# A helical minibinder against leukocyte cell-derived chemotaxin-2

An exposed methionine marks this site on human leukocyte cell-derived chemotaxin-2, lying on a strand beside a glycine-rich turn. The starting minibinder covers both with its second and third helices. All structures and outcomes here are computed predictions, plausible but never checked by measurement.

Target sequence: GPWANICAGKSSNEIRTCDRHGCGQYSAQRSQRPHQGVDILCSAGSTVYAPFTGMIVGQEKPYQNKNAINNGVRISGRGFCVKMFYIKPIKYKGPIKKGEKLGTLLPLQKVYPGIQSHVHIENCDSSDPTAYL

Starting binder: GLQQLAQALQNAEDEPQLNAAMKRHADFFEEAMRRRRNGEVNEESREAEALLDELLEMGMQMYYRLQAAKQ

Modelled complex:
Amino acid sequence: GPWANICAGKSSNEIRTCDRHGCGQYSAQRSQRPHQGVDILCSAGSTVYAPFTGMIVGQEKPYQNKNAINNGVRISGRGFCVKMFYIKPIKYKGPIKKGEKLGTLLPLQKVYPGIQSHVHIENCDSSDPTAYL
Amino acid sequence: GLQQLAQALQNAEDEPQLNAAMKRHADFFEEAMRRRRNGEVNEESREAEALLDELLEMGMQMYYRLQAAKQ
């Protein structure tokens, strides 16, 4: 698809399969509502790249409570708007180019032991982003 | 609307003003994307999307100029 590889060391955007905490595909079953995005396999501490050229427009935190992975950003531009979670970003505002370093992946297994480590990415309107991978 | 955004972006003199303008740009951009996905596409909506694309490029160039000036 049109998006760059999100995780350093990967040749493609590989979607998390299933583990004890759930499955990574769009609309996979969750306790409150279906999965709002897709989970892209990525090891803790790995460099995370921007999937497209655009503007980082702010911080996006997936949780109301403090924890080790509660960070991320919103990026918009050139036909796309996404939220990306579980990333310590290099900045919270300003331009970023497709394939440029966005940040580093936070340690998901500290919060969810046994989870397949990943970046969560979702469209701003919660539509299915799978075709863009 | 979009004319006021374009003027605000063109008049931005520092990074905080540019950040504020680009946040407003993002709001217009998300609305434009919503309209397209709902099938609300016509000449006016296409012109708005083209302008938003141009303003994005302008905003990116302005950031690069501000960064170059900081030394």

Swaps are always in the binder. Each mutant is made from, and compared with, the parent, meaning the best design so far.

## Helix 2, from the turn to target K93

The mutant carrying F29->Q and E54->Q has enhanced predicted binding and becomes the parent. Binder F29 lies against target S76, G77 and G79. Q29 keeps both glycine contacts and hydrogen-bonds to the backbone of R78 and G79, while binder R36 also bonds to G79. Glycines leave the backbone accessible, which may suit an amide. Binder position 54, on helix 3, makes no lasting contact, though neither swap is tested alone.

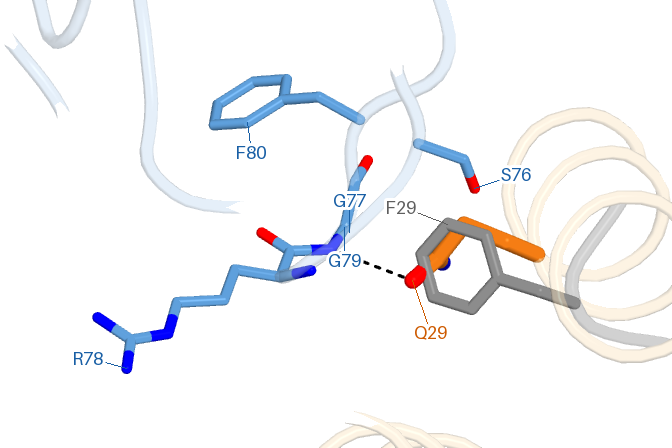
F29->Q beside target S76 to F80, with the old side chain gray, the new one orange and target residues blue. Only one of the repeated predictions is pictured each time, with dashes for its possible hydrogen bonds; the discussion ignores those that don't recur across predictions.

With N19->G, E31->A, A48->E and M58->Q, the modelled hold on the target is neither firmer nor looser, so the parent stays. Glycine gives up N19's contact with target K93, apparently at little cost. The other three positions have no stable target partner before or after.

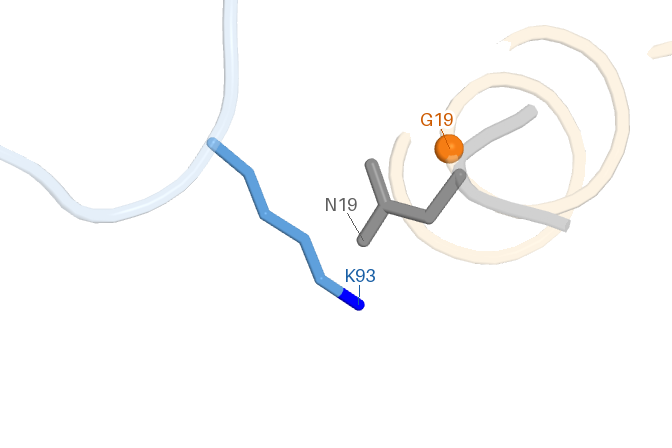
N19->G next to target K93.

The N19->W and D27->S mutant is expected to be about as able to bind as the parent, and is not kept. The tryptophan spreads from target K93 onto M55 and G94, but serine forfeits D27's salt bridge to target R74. Binder L56 and Y63 also leave M55, so gains and losses may cancel.

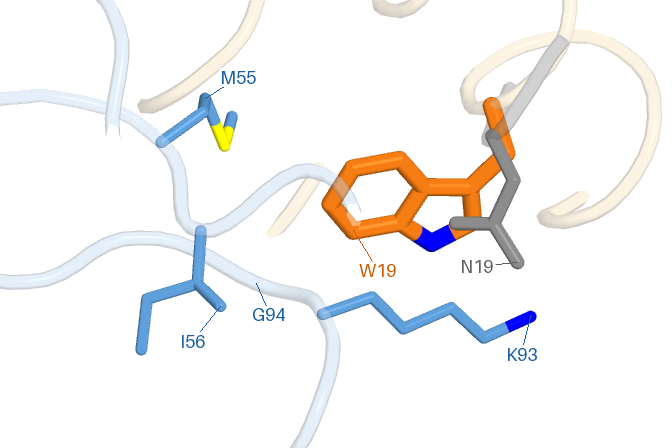
N19->W with target M55, I56, K93 and G94.

## The strands around target F80 and M55

Q29->E, M33->Q, D53->E and L56->M together greatly diminish predicted binding. Binder M33, on helix 2, rests on target F80, C81 and N123. Glutamine stays there and adds hydrogen bonds, but these may poorly repay the lost nonpolar packing. E29 keeps its bonds to the turn, although it brings a charge there. On helix 3, E53 loses a faint contact with the turn and M56 leaves target G77. The salt bridge from binder E30 to target R74 also disappears.

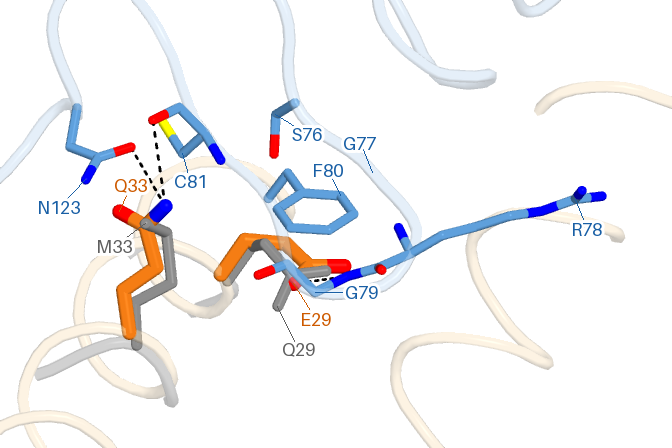
M33->Q and Q29->E against target S76 to C81 and N123.

Judged against the parent, the M33->K and Y64->L mutant has a far looser computed hold. In the parent, M33 covers the target's F80 patch and Y64 leans on target P95. The mutant cannot be placed reliably, so its contacts are unknown. Burying a lysine's charge on a largely nonpolar patch is one plausible cost.

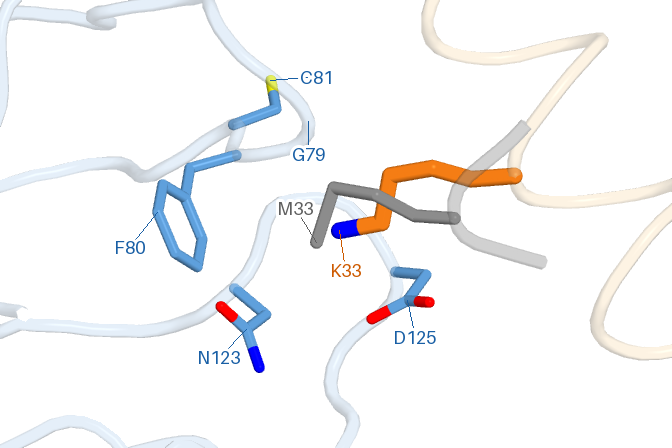
M33->K near target F80, C81, N123 and D125.

N19->E, M33->A, D53->E and L56->M are predicted to leave the binder much less able to bind. Again no trustworthy complex emerges. Alanine is probably too short to replace M33, but the other swaps also alter contacts: N19 meets target K93, D53 grazes the turn, and L56 covers target G54, M55 and G77.

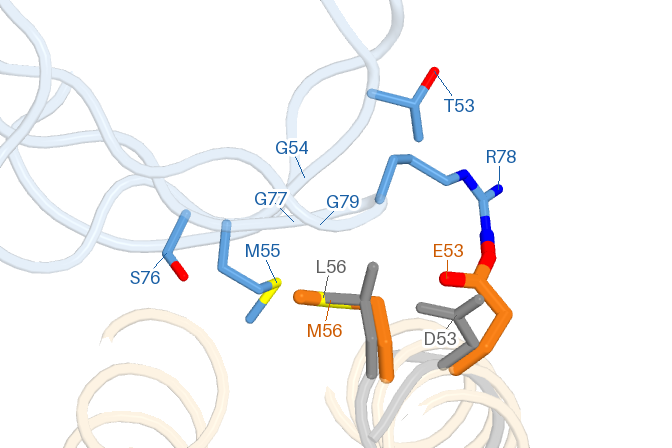
L56->M and D53->E beside target T53 to M55 and S76 to G79.

In the M33->L and M60->W mutant, modelled binding is sharply diminished. Leucine retains target F80 and C81 but misses N123, suggesting that reach matters as well as hydrophobicity. On helix 3, the bulky W60 keeps target T53 and P95 while trading M55 for I96 and K97. Binder Q29 loses both backbone hydrogen bonds, and either swap could be responsible.

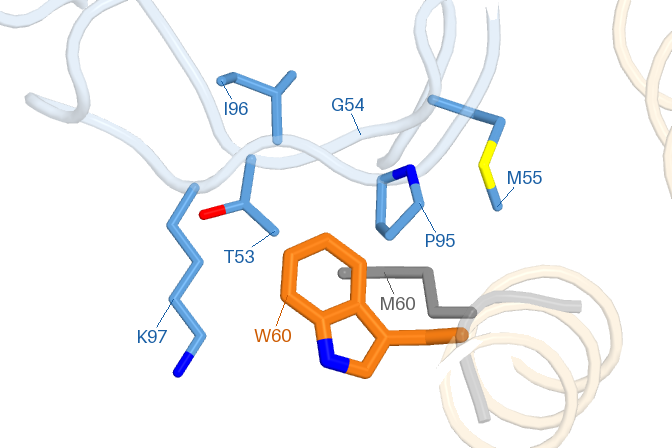
M60->W among target T53, M55, P95, I96 and K97.

With A26->Y and Q29->R, the predicted hold is looser than the parent's. Tyrosine meets target V57 as alanine does, but arginine gives up the bonds to the turn and only brushes target S76. The binder shifts, perhaps to accommodate two larger side chains, and its M33 comes away from target F80 and C81.

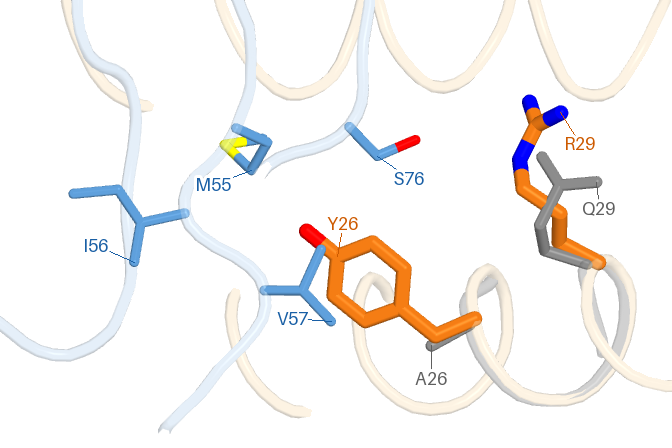
Q29->R and A26->Y near target M55, V57 and S76, with the old binder laid onto the new pose.

L56->H and Y63->I are expected to leave the binder far less able to bind. In the parent, both helix 3 residues touch target M55, and Y63 also covers target G94 and P95. The mutant has no dependable placement. A polar histidine and a shorter, branched isoleucine may both fit this surface poorly. None of the mutants in this section replaces the parent.

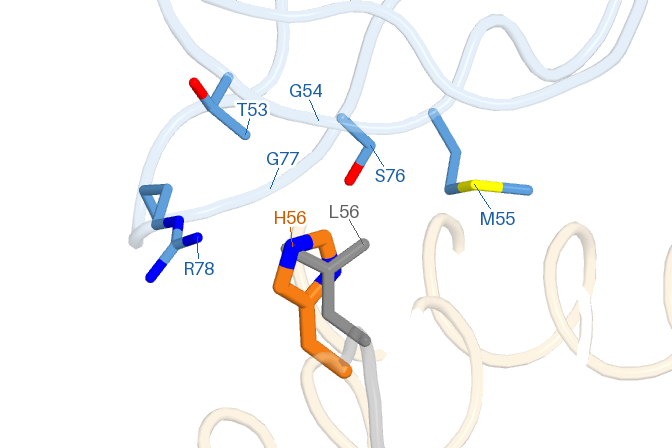
L56->H with target G54, M55 and G77.

## The turn and the loop at target D125

The mutant with Q29->W and R37->W shows enhanced computed binding and becomes the parent. W29 lies on target G77 and G79 without glutamine's hydrogen bonds, so those are evidently dispensable. A flat ring may instead pack closely over the glycines. Late in helix 2, W37 exchanges a salt bridge with target D125 for packing against S127 and D128, while the backbone of binder R34 bonds to D125.

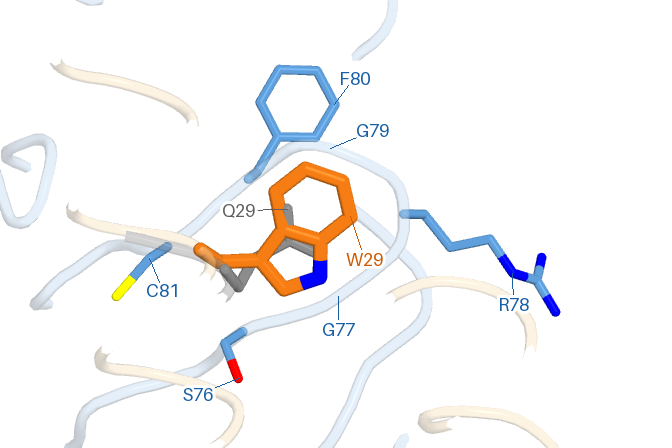
Q29->W over target S76 to C81.

Against this parent, W29->M with M33->A gives a far looser predicted hold and is dropped. M29 stays at the turn, on target G77 and R78, but A33 only skims G79, F80 and C81 and no longer reaches N123. Every mutant lacking M33 fares much worse, which points to that position, although it is never swapped alone.

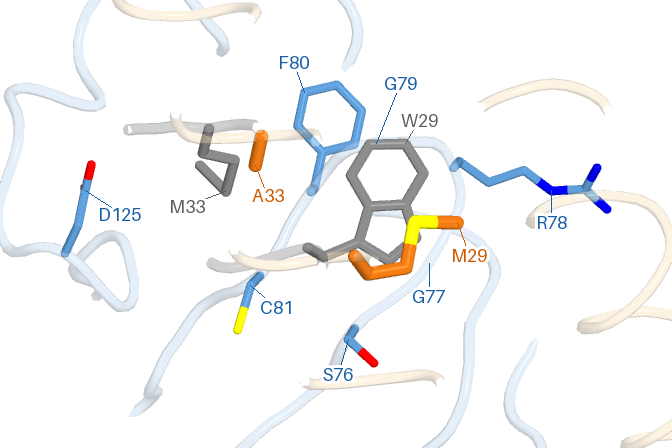
W29->M and M33->A with target S76 to C81 and D125.

## Along target V57, K93 and P95

P16->D, K23->Q, W29->M and W37->R are predicted to leave the binder slightly better able to bind, and all four carry forward. Early in helix 2, D16 forms a salt bridge with target K93, where proline has no partner. K23 hardly reaches target V57, whereas Q23 packs against it and bonds to its backbone. M29 leaves target G77 to lie on G79, F80 and C81, and R37 restores the bridge to target D125.

Binder H25 also gains a hydrogen bond to target S76, while E30 loses its bridge to target R74, a trade that may help explain the small margin. Since M29 is tolerated here, M33->A is the likelier cause of the preceding loss.

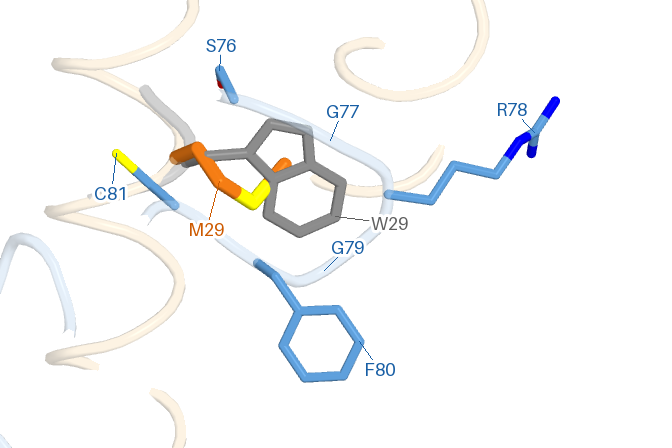
W29->M beside target G77, G79, F80 and C81.

With D16->P, Q23->K, H25->Y and R46->A, predicted binding is diminished and the parent stays. Proline removes the bridge to target K93, and K23 loses the bond to V57 while placing a positive charge near target R74. Y25 trades the bond to target S76 for contact with G77 and a bond to the R78 backbone. Position 46 stays off the interface. The binder shifts, taking its M29 off target F80 and C81.

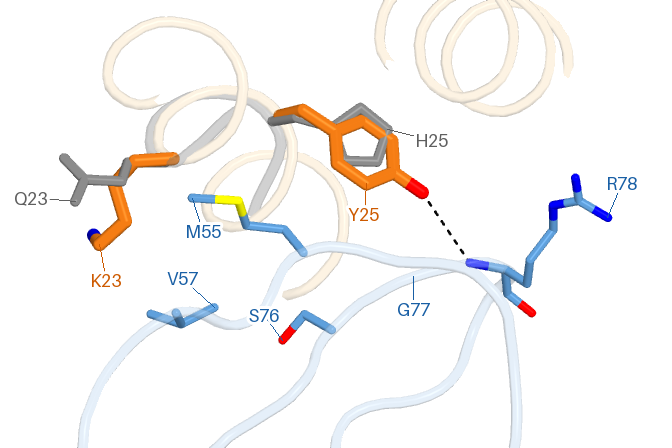
Q23->K and H25->Y near target V57 and S76 to R78, with the old binder laid onto the new pose.

The Q7->E and M60->I mutant's modelled hold is about as firm as the parent's, and it is not adopted. Isoleucine loses target T53 but keeps M55 and P95, which may be enough. Position 7, on helix 1, has no lasting contact either way.

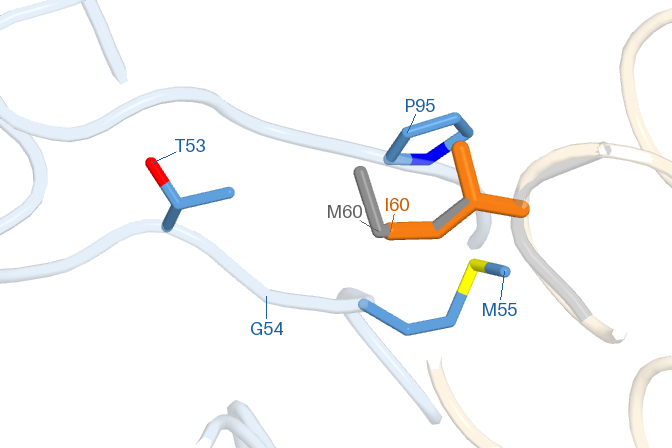
M60->I against target T53, G54, M55 and P95.

## The whole interface

The best design carries P16->D, K23->Q, F29->M and E54->Q, and is predicted to bind far better than the start.

Final binder: GLQQLAQALQNAEDEDQLNAAMQRHADFMEEAMRRRRNGEVNEESREAEALLDQLLEMGMQMYYRLQAAKQ

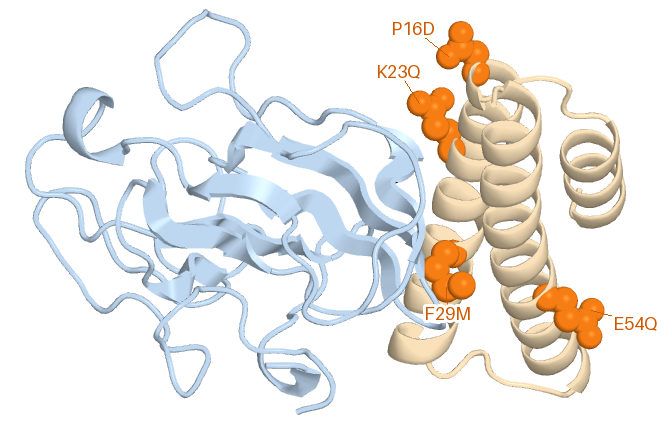
The final complex, with the target pale blue, the binder pale orange and side chains that differ from the start as orange spheres.

Above all, the predictions favor methionine at binder position 33, long and flexible enough to span target F80, C81 and N123. Position 29 accepts glutamine, tryptophan or methionine, all uncharged side chains that can lie against the turn. On helix 3, the favored designs keep L56, Y63 and a medium-sized nonpolar residue at 60 over the target's M55 and P95 surface. Around this core, the best design pairs binder D16, D27, R37 and E57 with the opposite charges of target K93, R74, D125 and R78, while binder Q23 and H25 supply hydrogen bonds.

Because the swaps come in groups, what to avoid is inferred. The predictions disfavor shorter or polar residues at binder position 33, a charge at 29, tryptophan at 60, and histidine at 56 combined with isoleucine at 63.